The target comes from the melibiose operon regulatory protein of Eubacteriales. Its binding site is mostly helical, combining hydrophobic, charged and polar side chains with neighbouring loops.

Target sequence: MSKSYFLRLFRRYMGTTPYNYLVNFRITQAKELLVLTDHSVSEIAQKVGFGDASNFSTRFAKATGQSPLQYRKSALKPVEGAR

Starting binder, a nanobody: QVQLQESGGGLVQAGGSLRLSCAASGRIDSSYIIGWFRKAPGKEREFVAAIRLSDDKTYYADSVKGRFAFSRDNAKNTVYLQMNSLKPEDTAVYYCVAIGFPPPGSSLPLPLVYWGQGTQVTVSS

Computed backbone of the complex, before any changes:
């Protein structure tokens, strides 16, 4: 199977590239760890597979609009109107 | 919209056990995580334990690992936290939380989070 054909098939079926899919999956795992643990940003970066905290923080902010620490501080706010 | 009701708190001597219940009503599906946080006087709210409803994966704070355990009532939207070998340091108001994380690739920035009203756990020495 050619690389080009695989990438075309993957985009058709999954709606994104394999790289973007992997990054989004890792970001989703990071959101859980940021909320459910007190692990450092560096520890979370390694656990989800980014390798270093700077790259993780940049990719996390691009994906979510917030740094990992901002996300941790804000993610547990109650849903507005659900008081 | 989700509402949570905690129960099972109370006064117990060190070394004792309690079982907390968190009953959920409203629209909760398998994409949610149900968990417990606790707040003791003079301390910040801290994570205790959580269960992911899709696969029953559990998370525990290091301070409670091996002592606390989750279970579920399959017939109800209810999770239980069995708390064994309780210590005075476990004294706190325990809050149930329901956390709905957006699926991968979603543009939604934050999870949907619903909090219960809390149940007091007091562990005397």
């Amino acid at each position: 199977m050619s690389k080009s054909y695989f990438l075309r098939l993957f985009r058709r079926y999954m709606g994104t590239t394999p790289y973007n899919y992997l990054v989004n999956f890792r970001i989703t795992q990071a959101k859980e760890l940021l909320v459910l643990t007190d692990h450092s940003v560096s520890e979370i970066a390694q656990k989800v597979g980014f390798g270093d905290a700077s790259n993780f923080s940049t990719r996390f902010a691009k994906a979510t609009g917030q740094s990992p620490l901002q996300y941790r501080k804000s993610a547990l706010k109650p849903v507005e109107g659900a008081r | 919209q989700v509402q949570l009701q905690e129960s099972g708190g109370g006064l117990v001597q060190a070394g004792g056990s309690l079982r907390l219940s968190c009953a959920a009503s409203g629209r909760i599906d398998s994409s949610y995580i149900i968990g417990w946080f606790r707040k003791a006087p003079g301390k910040e709210r801290e994570f205790v334990a959580a269960i992911r409803l899709s696969d029953d994966k559990t998370y525990y704070a290091d301070s409670v690992k091996g002592r606390f355990a989750f279970s579920r009532d399959n017939a109800k939207n209810t999770v239980y936290l069995q708390m064994n070998s309780l210590k005075p340091e476990d004294t706190a108001v325990y809050y149930c939380v329901a956390i709905g994380f957006p699926p991968p690739g979603s543009s939604l920035p934050l999870p949907l989070v619903y909090w219960g009203q809390g149940t007091q756990v007091t562990v005397s020495s």

Numbering runs sequentially along each chain, without an antibody scheme. Mutated residues are always the binder's, and their contact partners are the target's. Every structure and binding outcome here is computed rather than measured.

## Trial 1

Y59L+L108W+V113I alters the starting design. In CDR2, Tyr59 hydrogen-bonds to target Glu32 and touches Leu36. In CDR3, Leu108 has no steady partner, while Val113 contacts Leu76 and the Val79 backbone.

Note that the trio is expected to weaken the complex greatly. No reliable pose emerges, so the cause is unclear.

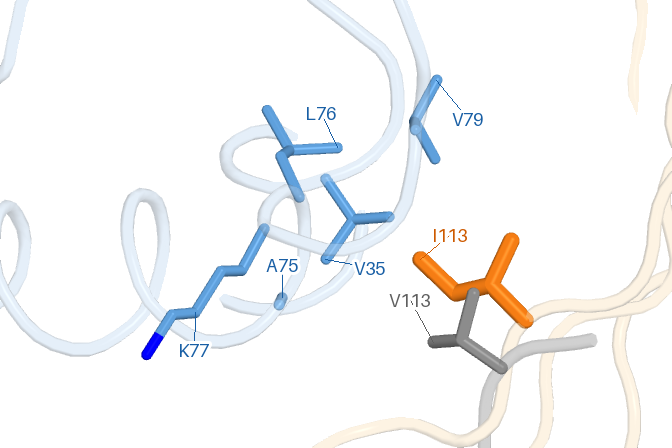
V113I near target Leu76 and Val79, with the old side chain gray, the new one orange and target residues blue. Here and below, any dashes link polar atoms that lie close in one sampled model; the discussion ignores those that don't recur across predictions.

## Trial 2

S106D adds negative charge in CDR3, where Ser106 makes no lasting contact.

Let's talk about the prediction: it hurts binding. The placement is too uncertain to show why.

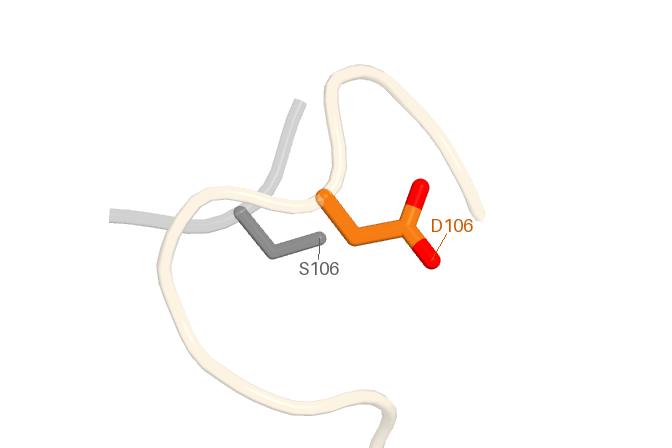
S106D, with no target residue close enough to draw.

## Trial 3

Y59L+F101G+V113I repeats two mutations and removes CDR3's Phe101 ring, which rests on target Lys31, Glu32 and Val35.

Predicted binding is far worse, with no dependable pose. Losing the ring could leave a gap, but its effect is not isolated.

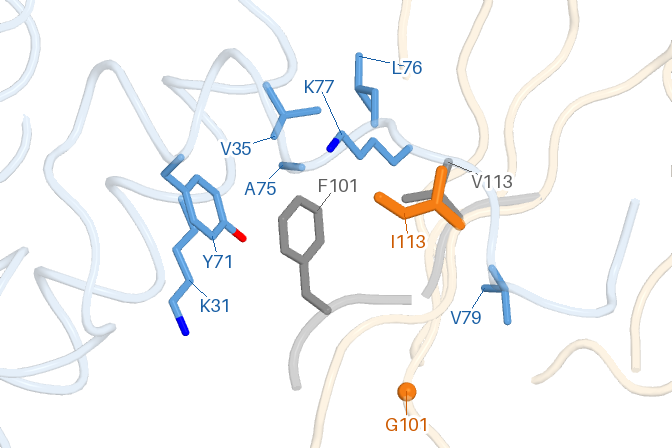
F101G+V113I laid onto the earlier pose, near target Lys31, Val35 and Leu76.

## Trial 4

I33W+P103F+P104G changes CDR1's Ile33, which touches target Glu32 and Leu36, and two CDR3 prolines. Pro103 has no steady partner, and Pro104 grazes Asn24 and Thr28.

In summary, this is a predicted improvement and becomes the working design. Trp33 keeps the packing and hydrogen-bonds to Glu32, while binder Tyr59 loses that bond and meets Leu33 and Thr37. Phe103 covers Tyr21, Asn24 and Phe25, and the Gly104 backbone bonds to Asn24, Thr28 and Lys31. Larger rings and a more pliable loop plausibly share the credit.

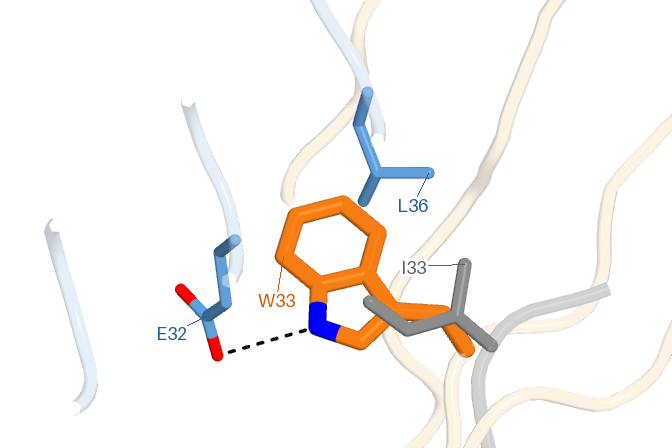
I33W beside target Glu32 and Leu36.

## Trial 5

V113Q replaces the valine that touches target Leu76 and pairs with the Val79 backbone.

Note that it is expected to strengthen the complex, so it is carried forward. Gln113 still touches Leu76 and now bonds to the Ala75 and Lys77 backbones. Binder Arg45, in the framework, also reaches Lys77 and Val79. An amide can satisfy exposed backbone groups as valine's side chain cannot, probably outweighing contacts lost elsewhere.

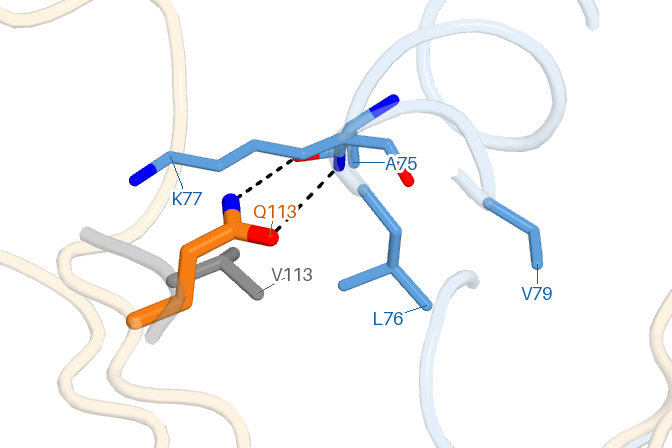
V113Q among target Ala75, Leu76, Lys77 and Val79.

## Trial 6

W33I+P102Y+G104D replaces Trp33, on target Glu32 and Leu36; CDR3's Pro102, which skims Thr28 and Lys31; and Gly104, bonded to that same pair.

As for binding, the model predicts severe harm and finds no convincing pose. Lost hydrogen bonds or loop crowding could contribute.

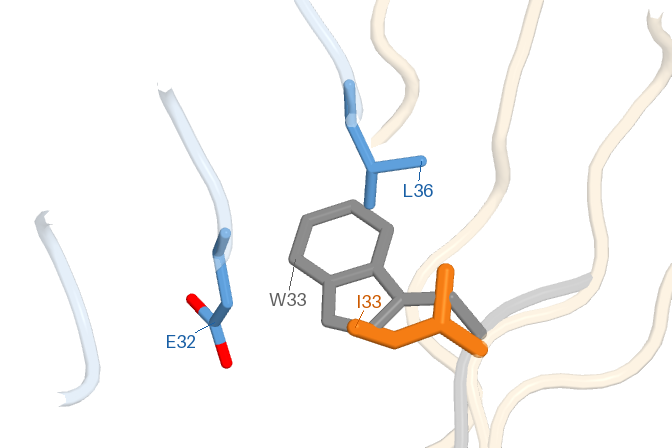
W33I laid onto the earlier pose, beside target Glu32 and Leu36.

## Trial 7

F103P+G104A+Q113V changes Phe103, on target Tyr21, Asn24 and Phe25; Gly104, bonded to Thr28 and Lys31; and Gln113, bonded to Ala75 and Lys77.

Binding is likely far worse than the working design's. Pro103 and Ala104 hold no steady contacts, and Val113 resumes its old ones. Binder Lys57 gains a salt bridge to Glu32, apparently too little to offset the losses.

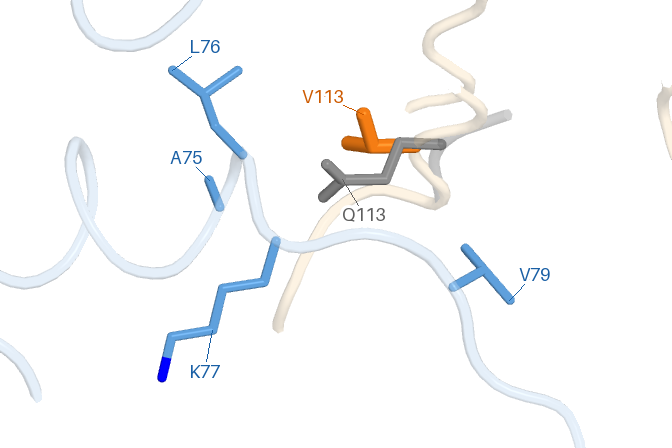
Q113V near target Ala75, Leu76, Lys77 and Val79, with the old binder laid onto the new pose.

## Trial 8

I99M+S106D+L110G lies within CDR3. Ile99 brushes target Val35, Leu36 and Leu76, Ser106 has no steady partner, and Leu110 rests on Ala75.

The verdict is a predicted improvement, and all three join the working design. Flexible Met99 settles against Val35, while Gly110 only grazes Tyr71 and Ala75. Asp106 forms a salt bridge with Lys31 and a backbone bond with Ala63. S106D alone fared worse earlier, so the reshaped loop may be what positions its charge, though no mutation here can claim the gain individually.

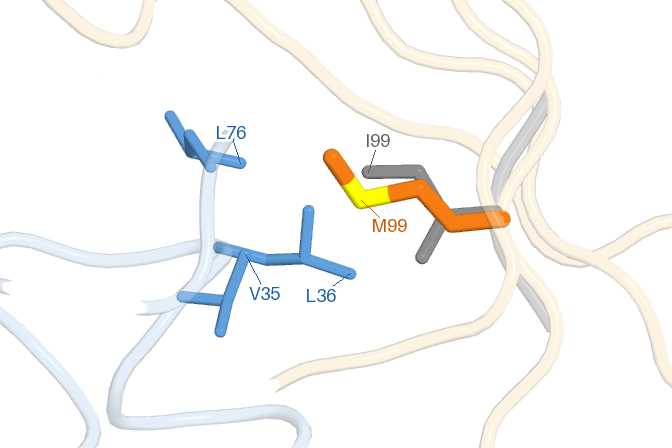
I99M near target Val35, Leu36 and Leu76.

## Trial 9

P102Y+S107V+G110F enlarges three CDR3 residues. Pro102's backbone bonds to target Lys31, Ser107 skims Thr64, and Gly110 skims Tyr71 and Ala75.

Note that a much weaker complex is expected. Crowding is possible, but there is no trustworthy pose to confirm it.

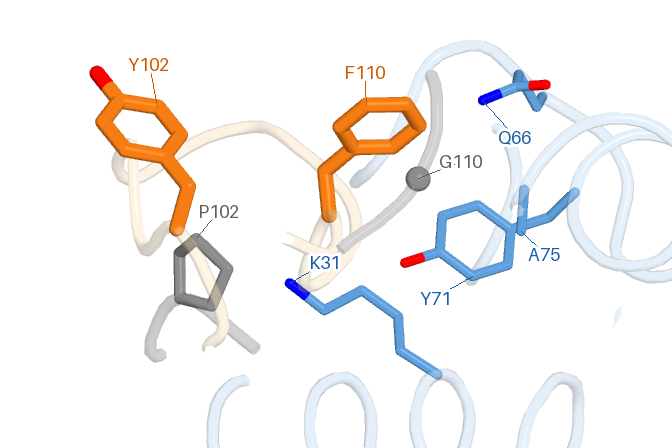
P102Y+G110F laid onto the earlier pose, near target Lys31, Tyr71 and Ala75.

## Trial 10

W33V+M99I+L108P replaces Trp33, on target Glu32 and Leu36; Met99, on Val35; and Leu108, which brushes Gln66 and Tyr71.

Turning to the prediction, binding suffers badly. Val33 retains only Leu36, Ile99 hardly reaches Val35, and Pro108 has no steady partner. Binder Gly104 and Asp106 also lose backbone bonds, suggesting thinner packing and a disturbed loop.

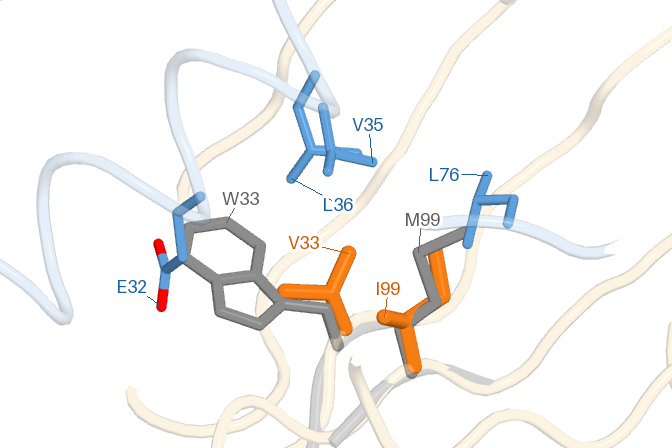
W33V+M99I near target Glu32, Val35 and Leu36.

## Trial 11

W33I+G104A+L108P changes Trp33 and Leu108 again, along with Gly104, whose backbone bonds to target Asn24, Thr28 and Lys31.

Modelled binding falls far below the working design's. Ile33 packs but cannot hydrogen-bond to Glu32, and Pro108 makes no lasting contact. Ala104 touches Asn24 and Ile27 but keeps only the Thr28 bond. The missing hydrogen bonds probably contribute.

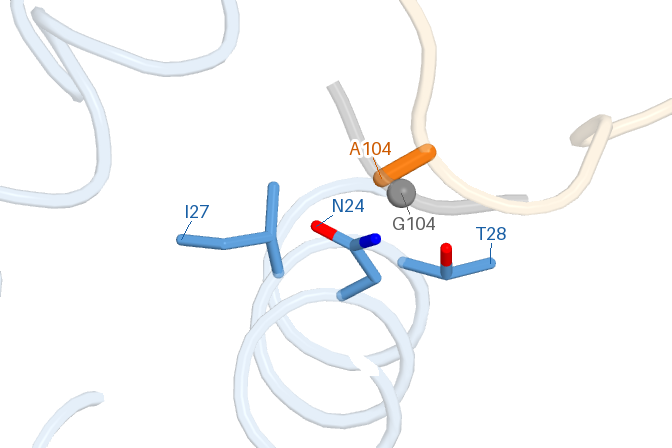
G104A near target Asn24, Ile27 and Thr28.

## Trial 12

F101Y adds a hydroxyl to the ring lying against target Lys31, Glu32, Val35 and Leu36.

In short, this is a large predicted setback, with no reliable pose. The spot may be too snug or too nonpolar for a hydroxyl.

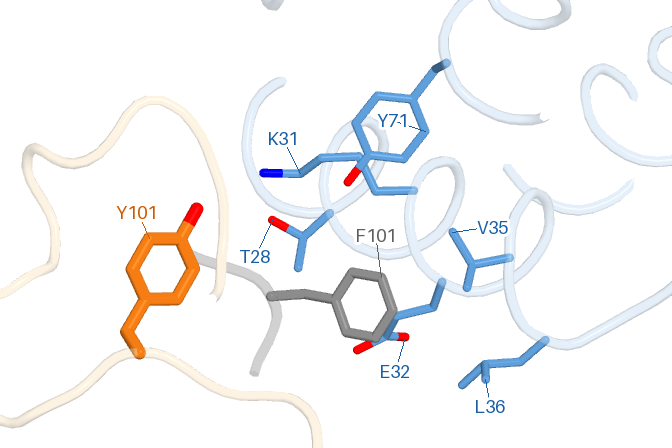
F101Y laid onto the earlier pose, among target Lys31, Glu32, Val35 and Leu36.

## Trial 13

F101L+S107A+L108P replaces that same ring, plus Ser107 and Leu108, which lightly touch target Thr64 and Gln66 respectively.

Note that the complex is expected to weaken sharply, and its pose is unresolved. Leucine may fill the ring's space poorly, though the accompanying mutations could be responsible.

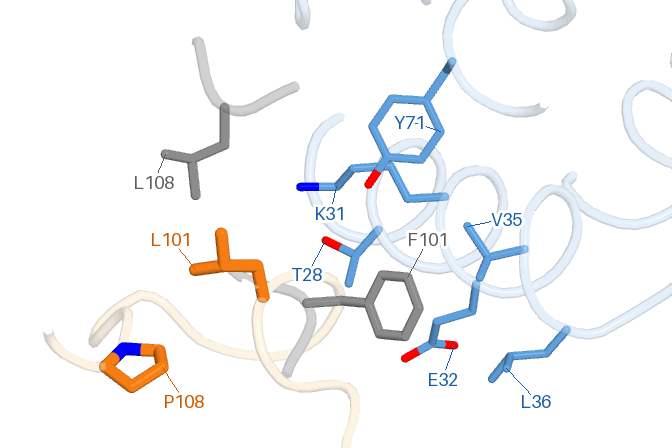
F101L+L108P laid onto the earlier pose, near target Lys31, Val35 and Tyr71.

## Trial 14

F103P removes the ring covering target Tyr21, Asn24 and Phe25.

Consider the prediction: it hurts binding. Pro103 merely grazes Thr28, and binder Pro102 and Gly104 each lose a backbone bond. Phe103 therefore seems both to cover an aromatic patch and to steady the loop.

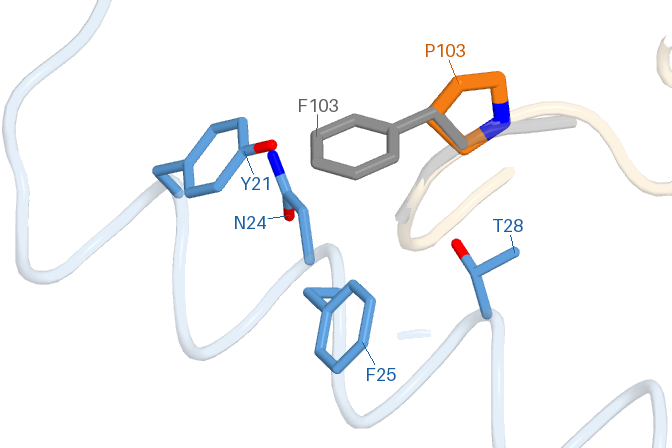
F103P near target Tyr21, Asn24, Phe25 and Thr28.

## Trial 15

G104P replaces the glycine bonded to target Asn24, Thr28 and Lys31.

Predicted binding is worse than the working design's. Pro104 just rests on Asn24, and binder Asp106 loses its links to Lys31 and Ala63. Proline is rigid and lacks a backbone NH, which likely prevents the close fit.

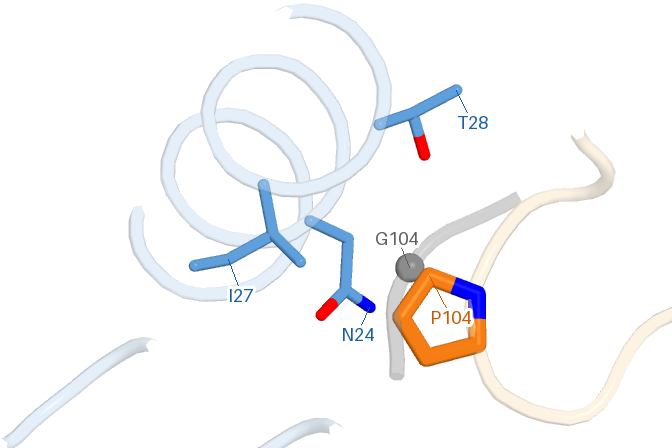
G104P near target Asn24, Ile27 and Thr28.

## Trial 16

F101Y+G105Y+P111D changes three CDR3 residues: Phe101, on target Lys31, Glu32, Val35 and Leu36; Gly105, skimming Asn24, Ile27, Ala63 and Thr64; and Pro111, on Ala75.

Overall, it is a major predicted setback without a dependable pose. F101Y alone does likewise, so the other two cannot be judged.

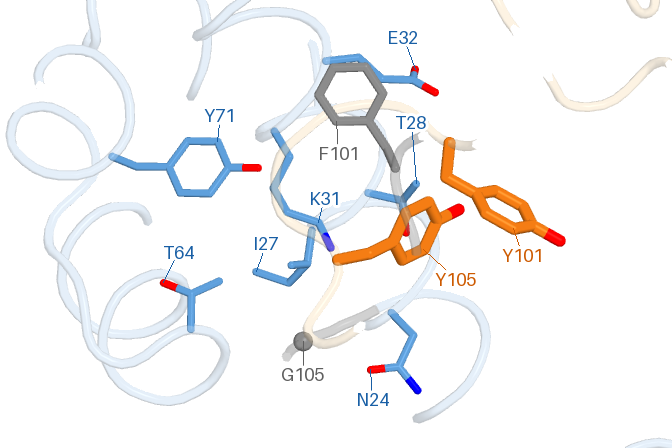
F101Y+G105Y laid onto the earlier pose, near target Ile27, Lys31 and Thr64.

## Trial 17

G104N adds a polar side chain where glycine's backbone meets target Asn24, Thr28 and Lys31.

Note that it is expected to weaken the complex. Asn104 hydrogen-bonds to Asn24, but glycine's backbone bonds disappear, as do binder Asp106's links. Together with the alanine and proline variants, this suggests that any side chain here obstructs the loop's approach.

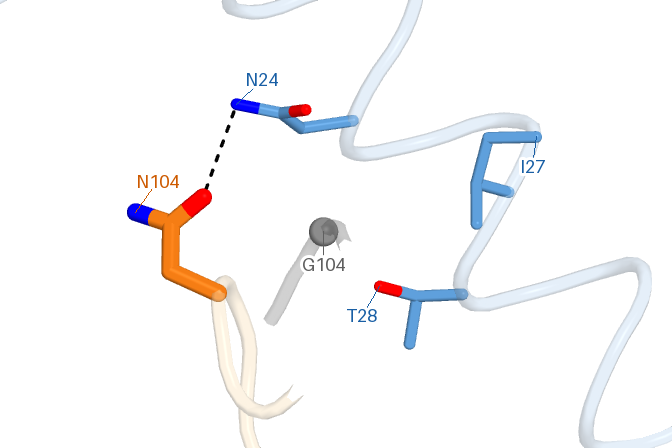
G104N near target Asn24, Ile27 and Thr28.

## Trial 18

Y59W+G104L+P109L replaces Tyr59, on target Leu33 and Thr37; Gly104, bonded to Asn24, Thr28 and Lys31; and CDR3's Pro109, whose backbone bonds to Gln66.

As for binding, a steep loss is predicted, with no credible pose. Bulk at binder position 104 is a plausible cause, but is not isolated.

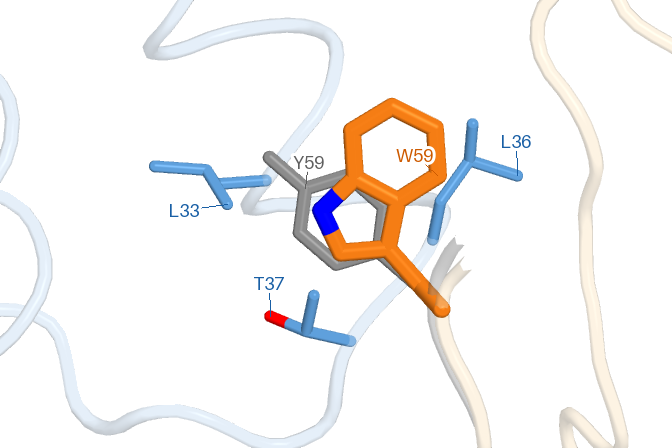
Y59W laid onto the earlier pose, near target Leu33, Leu36 and Thr37.

## What the target wants

The best design comes from trial 8 and carries I33W+I99M+P103F+P104G+S106D+L110G+V113Q. It is predicted to bind far better than the start, with a confidently modelled interface.

Final sequence: QVQLQESGGGLVQAGGSLRLSCAASGRIDSSYWIGWFRKAPGKEREFVAAIRLSDDKTYYADSVKGRFAFSRDNAKNTVYLQMNSLKPEDTAVYYCVAMGFPFGGDSLPGPLQYWGQGTQVTVSS

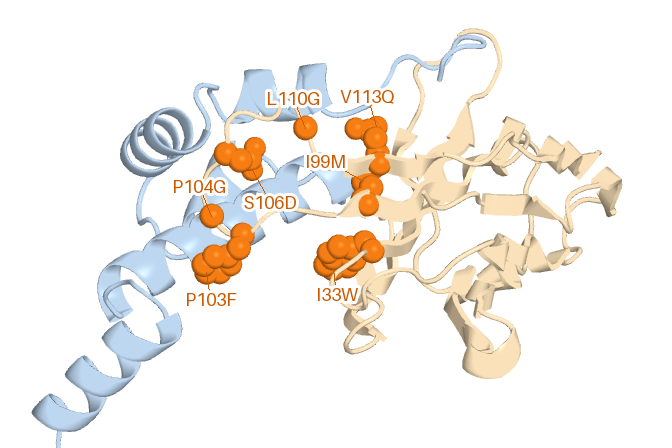
The final complex, target pale blue and binder pale orange, with side chains that differ from the start as orange spheres.

The predictions favor hydrophobic cover around target Val35 and Leu36, supplied by binder Phe101, Met99 and Trp33, whose ring NH can also bond to Glu32. They favor an aromatic ring at binder position 103 against target Tyr21 and Phe25, then glycine at 104 so the backbone can meet Asn24, Thr28 and Lys31. In that setting, binder Asp106 can pair with Lys31.

Around target Leu76, the predictions favor binder Gln113 bonding to the nearby backbone, with framework Phe37, Arg45 and Trp115 packing alongside. The clearest things to avoid in the binder are a hydroxyl on Phe101, proline at 103 and a side chain at 104. Smaller residues at 33 and added bulk elsewhere in CDR3 also look unfavorable, but that evidence comes only from combined mutations.